Designing an antibody against a helical site on a DUF721 protein

A site that mixes hydrophobic side chains with lysines and glutamates poses a chemical problem: a binder must cover the nonpolar surface without burying charges that have no partner. The helices of the DUF721 domain-containing protein from Candidatus Kerfeldbacteria present such a site, and the binder here is an antibody Fv. All structures and outcomes below are computed, with no measured affinities behind them.

Target sequence: MTIQKIGNLLEGAIKRAGIQQKLTAAQIIQDFKNIAVETWGRQVLERVKPRYLRGGVLTIQVKDSVYAAELKLKEKKIVKIINSKYNKAAIKSLRFQIR

Starting antibody: VH: QVQLPESGPRLVKPSETLSLTCSVSGESINTARFFWTWIRQHPGKGLEWIGNIDYTGVTEYSPSLKTRLTISIDTSKNQFYLRLNSATAADTAVYYCARVPFFHLSPGGDPNNKEVWGQGTTVTVSS VL: DIVMTQSPLSLPVTPGEPASISCRSSQSLLDSNRLAELDWYLQKPGQSPQLLIYLVSNRASGVPDRFSGSGSGTYFTLKISRVEAEDVGVYYCMQDLDNVPTFGQGTKVEIK

Folding the sequences together gives this model.
């Protein structure tokens, strides 16, 4: 196998790993949305919007500080619930942006 | 109307396992809305949180009890359980189960978004 | 663990008069500087505890408006504006800052 073919195989593996990471992040975002709807009802998604996962930190846009405060108080429980679905530390913490 | 009767042996010998059942009636335990919680009340010492479990089986335990403590849930029976190994006289208490809302805020004003406690059951650890 | 200290431990009251119970935490409960999980419970004689106040100042469903909560940091207060005979029992504060709730030792309120 030539050096060029090895480089092509490595590039393909990196691309496949990137796609899997995006699918896992989308699954975690959906899991958070499901928790929010189940605990607060569908209307909560107009006030609490998970945006992206980066470096194990799930960033959540909140309508005002009272939602951030409640989520912060329950952060460890939410993280534990989400991670139990993946048998690993899929997320480490929540970050809030008031918008 | 939601009710949470506690049941199990009222007398436990030292070194044996304390086992209790909370039977939830009036609603399904299979919901993200609530934590399913154990609390005890010692004679003359007040309230102590033991731990909780959610519908997926995720637990939180009191650090002082963690090494002896197991909380489990069976959604098909609508029950959750307390096991406390190696019982001592210090475990003598009234044991409560409770349903605690995950979030106190309720944007829709849901009247069922409230804490509900069982009646309590006295467990004595004695020879 | 966060230690919660209540004062007074015994509070004789006269119906119609105000009453106040304080709760001090061993460390500040003002993580994120807005809401603390500081709750108040009442255990009436022969009953299980019931939630009165959650998140410092919010009344639980069905709790009369004569009950109010306030405070921040390490000091919190439950006030009853006009005590009624049905308000007797043991009052507990509870914190849940780090997902390990701890209770105060209780304040017994009784008619003198």
């Amino acid at each position: 196998m030539t050096i060029q073919k090895i480089g092509n195989l490595l590039e393909g593996a990196i691309k496949r790993a990137g796609i899997q990471q995006k699918l896992t992040a989308a699954q975690i975002i959906q899991d958070f949305k499901n928790i929010a709807v189940e605990t607060w009802g569908r209307q909560v998604l107009e006030r609490v919007k998970p945006r992206y996962l980066r470096g194990g930190v799930l960033t959540i846009q909140v309508k005002d500080s009272v939602y951030a405060a409640e989520l912060k108080l329950k952060e460890k429980k939410i993280v534990k619930i989400i991670n139990s679905k993946y048998n690993k530390a899929a997320i480490k913490s929540l970050r809030f942006q008031i918008r | 109307q939601v009710q949470l009767p506690e049941s199990g042996p009222r007398l436990v010998k030292p070194s044996e396992t304390l086992s209790l059942t909370c039977s939830v009636s009036g609603e399904s335990i299979n919901t993200a809305r609530f934590f399913w919680t154990w609390i005890r009340q010692h004679p003359g010492k007040g309230l102590e949180w033991i731990g909780n479990i959610d519908y997926t089986g995720v637990t939180e335990y009191s650090p002082s009890l963690k090494t002896r403590l197991t909380i489990s849930i069976d959604t098909s029976k609508n029950q959750f359980y307390l096991r406390l190994n190696s019982a001592t006289a210090a475990d003598t208490a009234v044991y409560y189960c409770a349903r605690v809302p995950f979030f106190h805020l309720s944007p829709g004003g849901d009247p069922n978004n409230k804490e509900v406690w069982g009646q309590g059951t006295t467990v004595t650890v004695s020879s | 663990d966060i230690v919660m200290t209540q004062s007074p431990l015994s509070l004789p009251v006269t119906p119609g008069e105000p009453a106040s119970i304080s709760c001090r935490s061993s460390q500040s409960l003002l993580d994120s500087n807005r809401l603390a999980e500081l709750d108040w419970y009442l255990q009436k004689p022969g009953q299980s505890p019931q939630l009165l106040i959650y998140l410092v100042s919010n009344r639980a469903s069905g709790v009369p408006d004569r009950f109010s909560g306030s405070g921040s940091g390490t000091y919190f207060t439950l006030k009853i504006s006009r005590v009624e005979a049905e308000d007797v029992g043991v009052y507990y504060c509870m914190q849940d800052l780090d997902n390990v709730p701890t209770f105060g030792q209780g304040t017994k309120v009784e008619i003198k």

H: and L: mark heavy and light chain residues, and residues without a prefix belong to the target. Numbering is sequential along each chain. Each mutant is compared with the parent sequence, meaning the best design up to that point.

1. Problem: Is the mutant with H:His104Leu and L:Asp98Tyr predicted to bind worse than the parent sequence? Solution: Yes, far worse. In the parent, the backbone of H:His104 in CDR-H3 hydrogen bonds to Glu70, while L:Asp98 in CDR-L3 only grazes Lys76. The mutant cannot be placed reliably on the target. Leucine could make the same backbone bond, so these contacts do not readily explain the loss, and either change may be responsible.

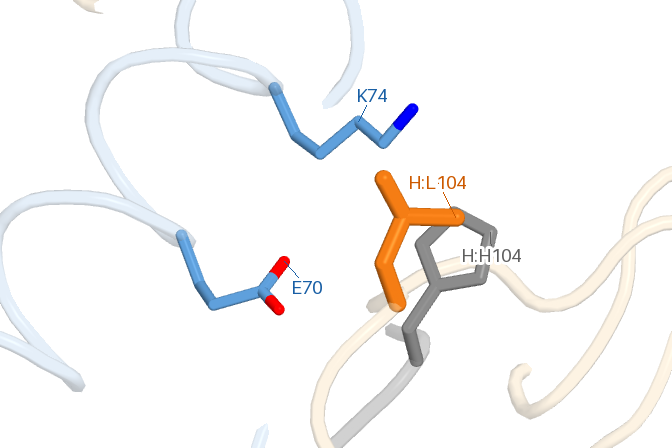
H:His104Leu is shown with Glu70 and Lys74, with the old side chain gray, the new one orange and target residues blue. Each close-up shows one of several predicted models, with close polar atoms joined by dashes; some don't hold up in repeat predictions, and the text doesn't count them.

2. Problem: How is predicted binding affected by H:Thr59Lys? Solution: Negatively. This CDR-H2 threonine hydrogen bonds to Lys80 through its backbone, and with lysine no dependable complex emerges. The branched threonine side chain may help hold that backbone in position.

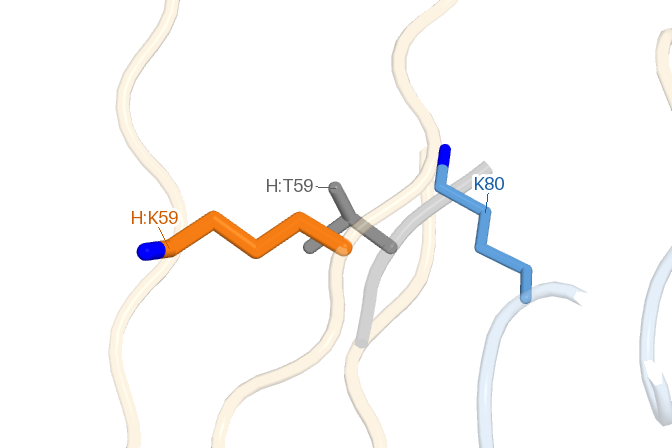
H:Thr59Lys is shown with Lys80.

3. Problem: Is the mutant with H:Asn52Asp and H:Phe102Glu expected to keep, gain or lose binding? Solution: It is likely to lose a great deal. H:Phe102 in CDR-H3 rests against Thr39, Lys74 and Ile78, whereas H:Asn52 in CDR-H2 hardly reaches Lys77. The mutant has no convincing binding mode. Replacing a packed ring with a carboxylate is plausibly costly, although that change is not tested alone.

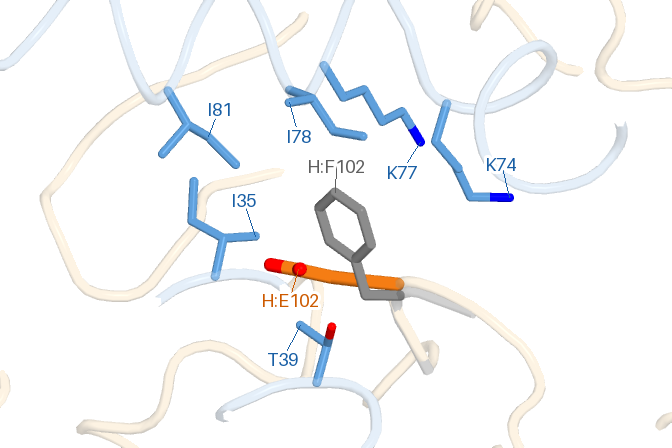
H:Phe102Glu is overlaid on the parent's pose, with Thr39, Lys74, Ile78 and Ile81.

4. Problem: Does the mutant with H:Thr59Asp and L:Leu55Tyr have worse predicted binding than the parent sequence? Solution: Yes, it is worse. H:Asp59 keeps the backbone bond to Lys80. In CDR-L2, tyrosine retains leucine's contact with Glu70, adds a hydrogen bond to it and reaches Leu73. Other contacts also form, but H:Phe102 leaves Thr39 and H:Leu105 leaves Val66. This mixed picture gives no clear cause, and shows that new contacts need not improve a design.

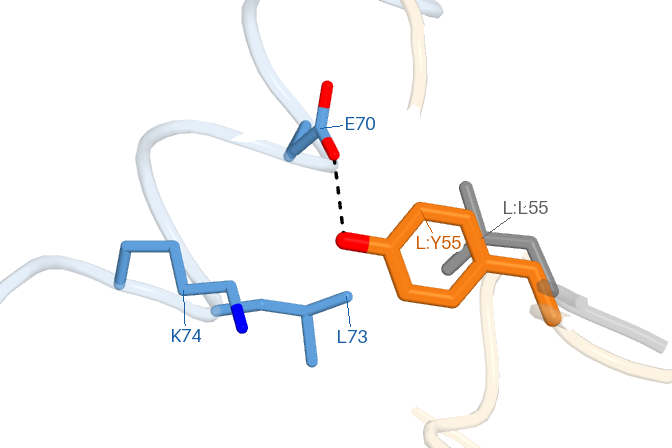
L:Leu55Tyr is shown with Glu70, Leu73 and Lys74.

5. Problem: How do H:Phe102Leu and L:Glu37Phe affect modelled binding? Solution: Very negatively. The parent sets H:Phe102 against Thr39, Lys74 and Ile78, and L:Glu37 of CDR-L1 against Leu73. The mutant's position is uncertain. Leucine is still hydrophobic, so the size or flat face of the H:Phe102 ring may matter, but the bulky light chain change could also be responsible.

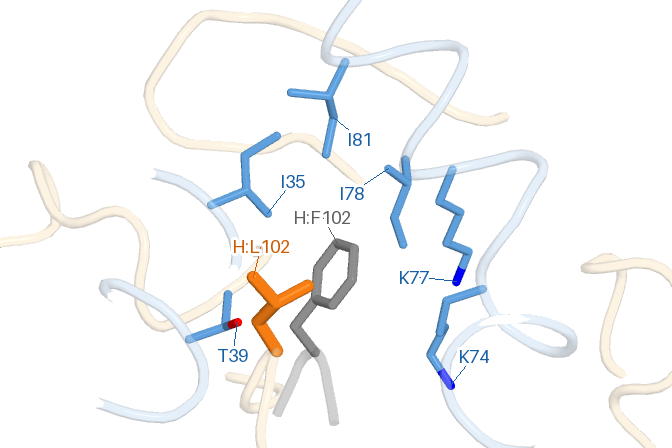
H:Phe102Leu is overlaid on the parent's pose, with Thr39, Lys74, Ile78 and Ile81.

6. Problem: Should we expect binding to be kept, gained or lost with L:Leu35Pro and L:Ala36Ser? Solution: A gain is likely, and both changes enter the parent sequence. In CDR-L1, proline keeps leucine's contact with Ala69 and adds Leu73, while neither L:Ala36 nor L:Ser36 touches the target consistently. L:Arg34 also gains Leu73, and H:Phe102 gains Lys77. Proline restricts the backbone and may settle the loop against the helix, though serine could contribute too.

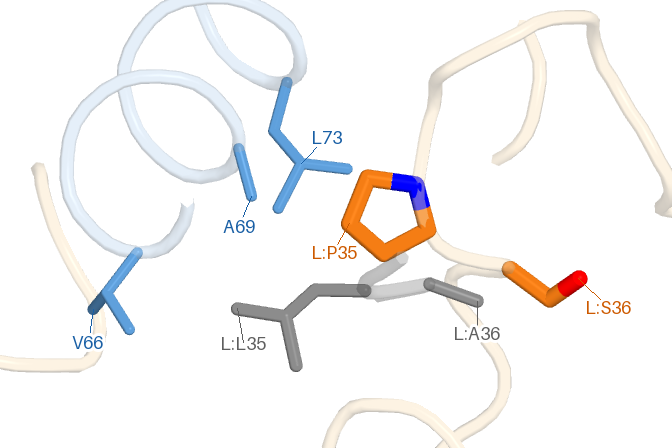
L:Leu35Pro and L:Ala36Ser are shown with Val66, Ala69 and Leu73.

7. Problem: Is the mutant with L:Arg34Lys and L:Pro101Thr predicted to bind worse than its parent? Solution: No, it is better, and both changes are carried forward. L:Arg34 in CDR-L1 lies against Lys72 and Leu73, whereas lysine keeps only Lys72. L:Pro101 in CDR-L3 makes no lasting target contact, nor does its replacement. H:Phe102 loses its packing with Thr39, as does L:Glu37 with Leu73. The contacts do not explain the gain.

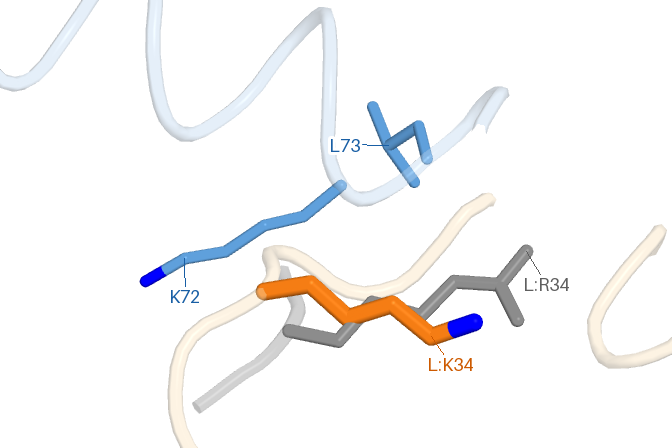
L:Arg34Lys is shown with Lys72 and Leu73.

8. Problem: How is computed binding affected by H:Phe103Tyr and L:Glu37Asp? Solution: Very negatively. H:Phe103 in CDR-H3 nestles among Thr39, Trp40, Glu70, Leu71, Lys74 and Ile78, and tyrosine keeps all but Ile78. L:Asp37 meets Leu73, which the glutamate now only brushes, and H:Arg33 gains Thr39. The pocket may accommodate an added hydroxyl poorly, but the effects of the two changes cannot be separated.

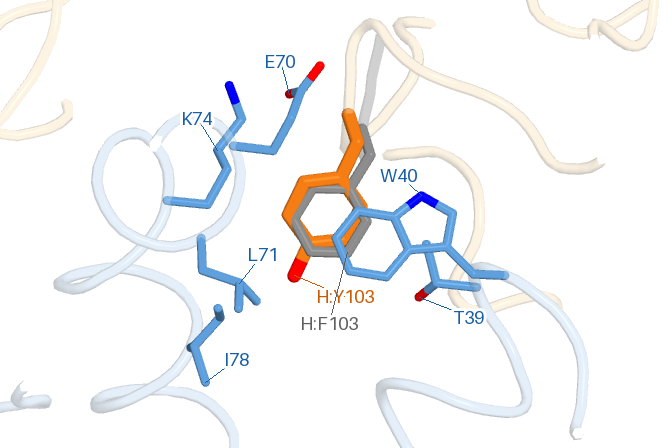
H:Phe103Tyr is shown with Thr39, Trp40, Glu70, Leu71, Lys74 and Ile78.

9. Problem: Is the mutant with H:Arg33Trp and L:Asp98Val expected to keep, gain or lose binding? Solution: A large loss is likely. In the current parent, L:Asp98 forms a salt bridge with Lys76, and H:Arg33 in CDR-H1 skims Glu38 and Thr39. No trustworthy complex is found for the mutant. Valine cannot pair with a charge, which may account for some of the loss, and tryptophan's bulk may add to it.

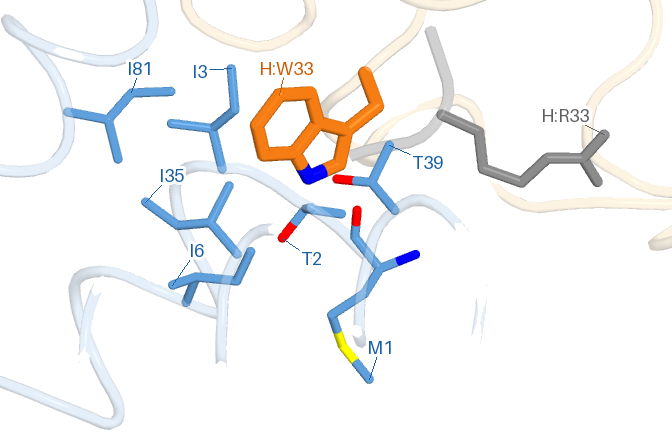
H:Arg33Trp is shown with target residues including Ile3, Ile6, Ile35, Thr39 and Ile81.

10. Problem: Is H:Pro107Ser predicted to bind worse than the parent sequence? Solution: Yes, far worse. This CDR-H3 proline lies against Trp40, while serine holds no stable contact with the target. A new salt bridge between L:Glu37 and Lys74 does not compensate. This single change shows that the proline matters, probably because its ring suits an aromatic neighbor, shapes the loop, or both.

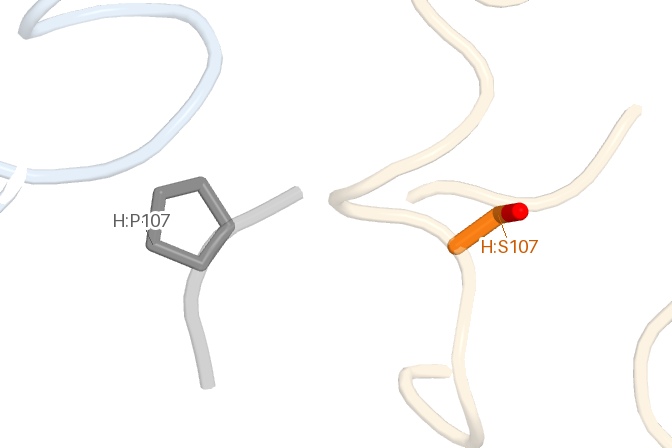
H:Pro107Ser is shown with the parent overlaid on the mutant's pose and no target residue near enough to draw.

11. Problem: How does H:Thr56Val affect predicted binding? Solution: Positively, and the change is kept. The CDR-H2 threonine only grazes Ile81 and Ser84, whereas valine packs against Ile81. Exchanging a hydroxyl for a methyl preserves the shape and probably suits this nonpolar neighbor. Elsewhere, H:Thr31 bonds to Glu38, H:Arg33 meets Thr39 and L:Asn99 meets Lys77, while H:Val58 leaves Ile81 and H:Thr59 loses its bond to Lys80.

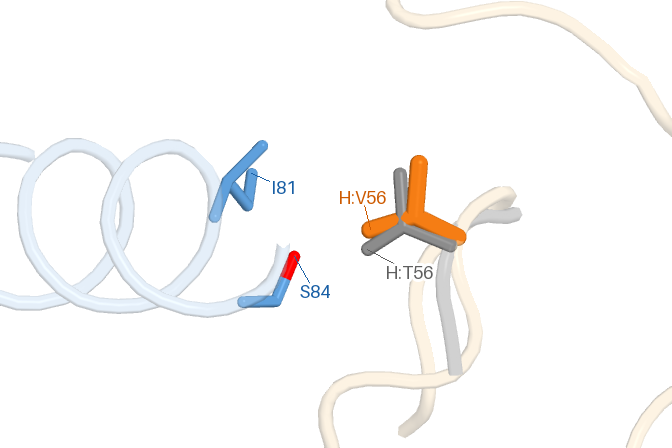
H:Thr56Val is shown with Ile81 and Ser84.

12. Problem: With H:Phe103Val and L:Asp98Ser, is binding expected to hold, rise or fall? Solution: It is likely to fall sharply. The changes remove both the ring in the pocket by Trp40 and Leu71 and the charge that pairs with Lys76, and the mutant cannot be positioned with confidence. Valine probably underfills the pocket, but the missing salt bridge could matter as well.

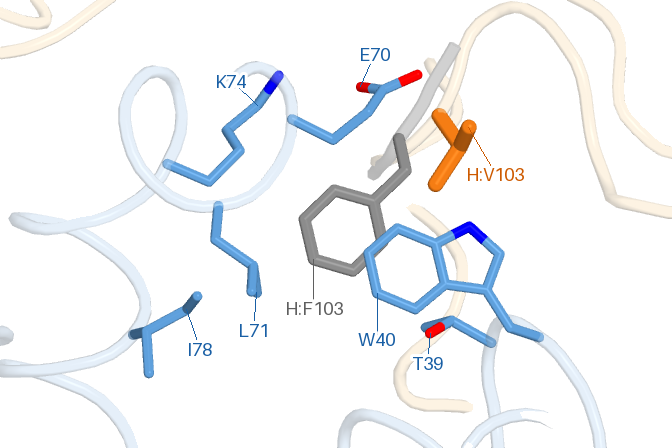
H:Phe103Val is overlaid on the parent's pose, with Trp40, Leu71, Lys74 and Ile78.

13. Problem: Is modelled binding worse than the parent's with H:Phe103Thr and L:Pro35Val? Solution: Yes, much worse. In the parent, H:Phe103 fills its pocket and L:Pro35 covers Ala69 and Leu73. The mutant yields no reliable structure of the complex. Threonine seems too small and polar to replace the ring, and losing proline may also loosen CDR-L1.

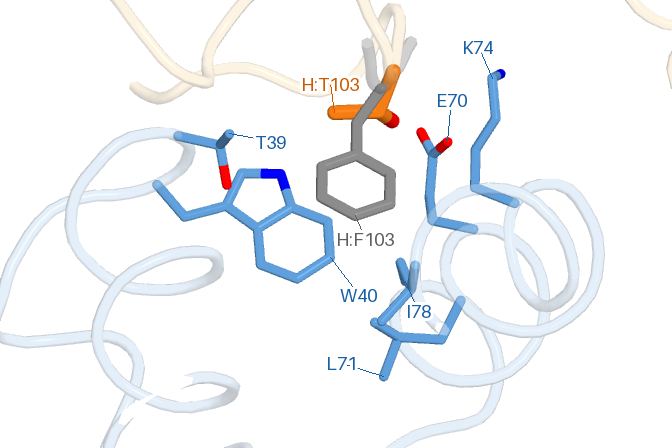
H:Phe103Thr is overlaid on the parent's pose, with Trp40, Leu71, Lys74 and Ile78.

14. Problem: How is predicted binding affected by H:Glu60Tyr and H:Phe103His? Solution: Very negatively. H:Glu60 in CDR-H2 makes a salt bridge with Lys80 that tyrosine cannot reproduce, and histidine offers the Trp40 pocket a smaller, more polar ring. The mutant's contacts are too uncertain to read. Aromatic character alone may not satisfy this pocket, although the companion change again clouds the inference.

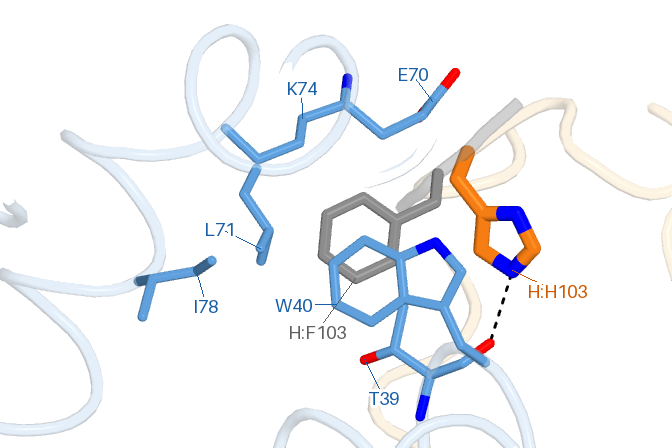
H:Phe103His is shown with Thr39, Trp40, Glu70, Leu71, Lys74 and Ile78.

15. Problem: Is the mutant with H:Asp54Tyr and L:Leu38Arg expected to keep, gain or lose binding? Solution: It is likely to gain, and it becomes the parent sequence. H:Asp54 in CDR-H2 touches Ile81. Tyrosine keeps that contact, lies along Lys77 and hydrogen bonds to it. H:Glu60 now pairs with Lys77, H:Asn52 gives up its bond to that lysine, and H:Thr59 regains Lys80. In CDR-L1, neither L:Leu38 nor L:Arg38 has a persistent target contact, but L:Pro35 trades Ala69 for Lys72, which L:Lys34 releases. Tyrosine plausibly suits both the hydrocarbon stem and the charged tip of Lys77, though arginine may help indirectly.

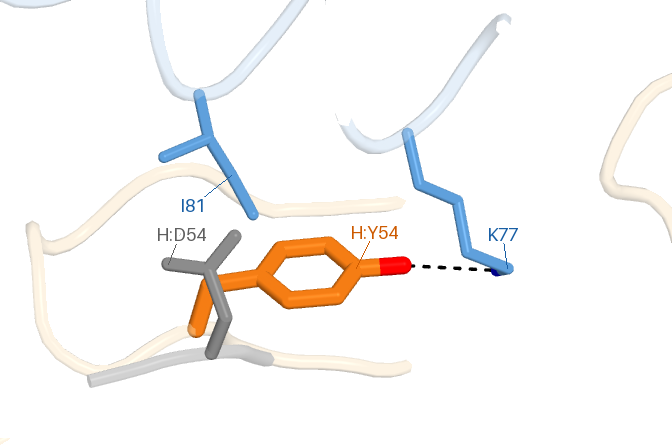
H:Asp54Tyr is shown with Lys77 and Ile81.

16. Problem: Is the mutant with H:Tyr54Arg and H:Phe102Gln predicted to bind worse than its parent? Solution: Yes, far worse. Both parent rings lie against Lys77 and Ile81, and H:Phe102 also contacts Ile78 and Lys74, with a backbone hydrogen bond to the latter. The mutant has no well-defined placement. Lost aromatic packing and a positive charge beside Lys77 are both plausible causes.

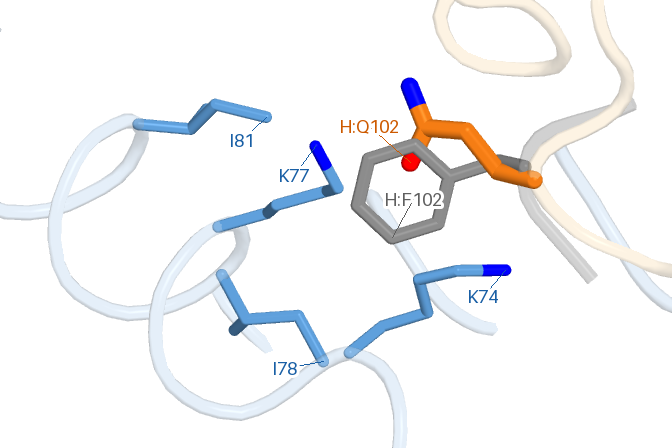
H:Phe102Gln is overlaid on the parent's pose, with Lys74, Lys77, Ile78 and Ile81.

17. Problem: How is computed binding affected by H:Arg33Lys and L:Ser32Asp? Solution: It isn't, really, and the parent sequence stays. Lysine lies against Glu38 and Thr39 as arginine does, suggesting that either long, positive side chain serves. In CDR-L1, aspartate, like serine, hardly reaches Lys72 and forms no salt bridge with it. H:Pro107 gains Tyr67 without evident net benefit.

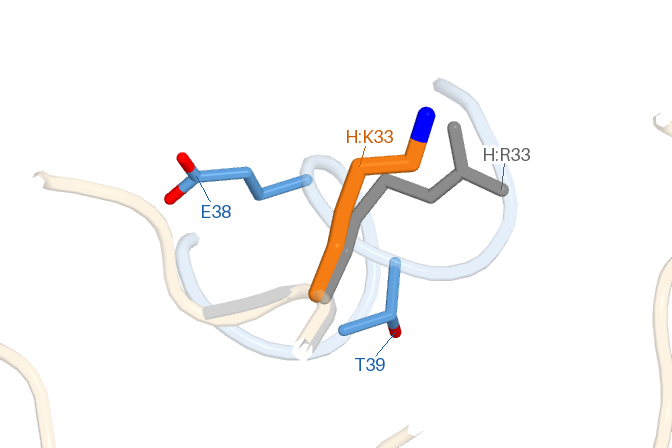
H:Arg33Lys is shown with Glu38 and Thr39.

The best design is mutant 15, which carries H:Asp54Tyr, H:Thr56Val, L:Arg34Lys, L:Leu35Pro, L:Ala36Ser, L:Leu38Arg and L:Pro101Thr. It is predicted to bind far better than the starting antibody, and its interface is modelled with confidence.

Final antibody: VH: QVQLPESGPRLVKPSETLSLTCSVSGESINTARFFWTWIRQHPGKGLEWIGNIYYVGVTEYSPSLKTRLTISIDTSKNQFYLRLNSATAADTAVYYCARVPFFHLSPGGDPNNKEVWGQGTTVTVSS VL: DIVMTQSPLSLPVTPGEPASISCRSSQSLLDSNKPSERDWYLQKPGQSPQLLIYLVSNRASGVPDRFSGSGSGTYFTLKISRVEAEDVGVYYCMQDLDNVTTFGQGTKVEIK

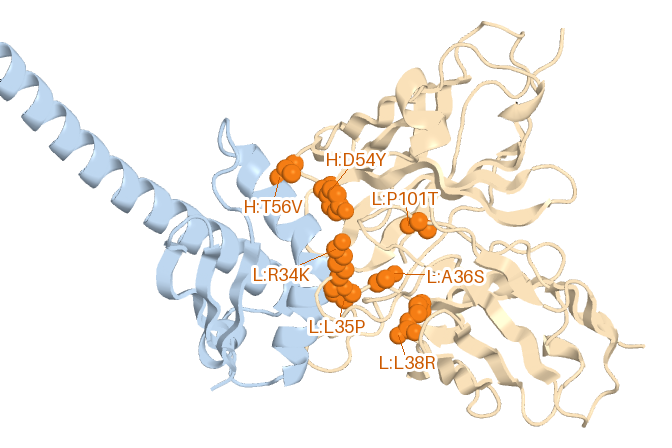
The final complex shows the target in pale blue, the antibody in pale orange and the changed side chains as orange spheres.

The predictions favor an interface centered on a hydrophobic CDR-H3. H:Phe103 sits by Trp40, Leu71 and Ile78, H:Phe102 spans Lys74, Lys77, Ile78 and Ile81, and H:Pro107 rests on Trp40. H:Leu105 covers Val66 and Tyr67 and, like H:His104, makes a backbone hydrogen bond to Glu70. Beside this core, the favored design meets Ile81 with a small nonpolar side chain, H:Val56, and Lys77 with H:Tyr54 and the acidic H:Glu60. It keeps H:Thr59 by Lys80, a long positive side chain such as H:Arg33 by Glu38, the compact L:Pro35 on Leu73 and the acidic L:Asp98 opposite Lys76.

The predictions disfavor serine in place of H:Pro107 and lysine in place of H:Thr59, each tested alone. Every mutant that replaces H:Phe102, H:Phe103 or L:Asp98 also fares far worse. Each of those carries a second change, so the case rests on repetition, but it argues against shrinking either ring, making either more polar, or removing the charge that faces Lys76.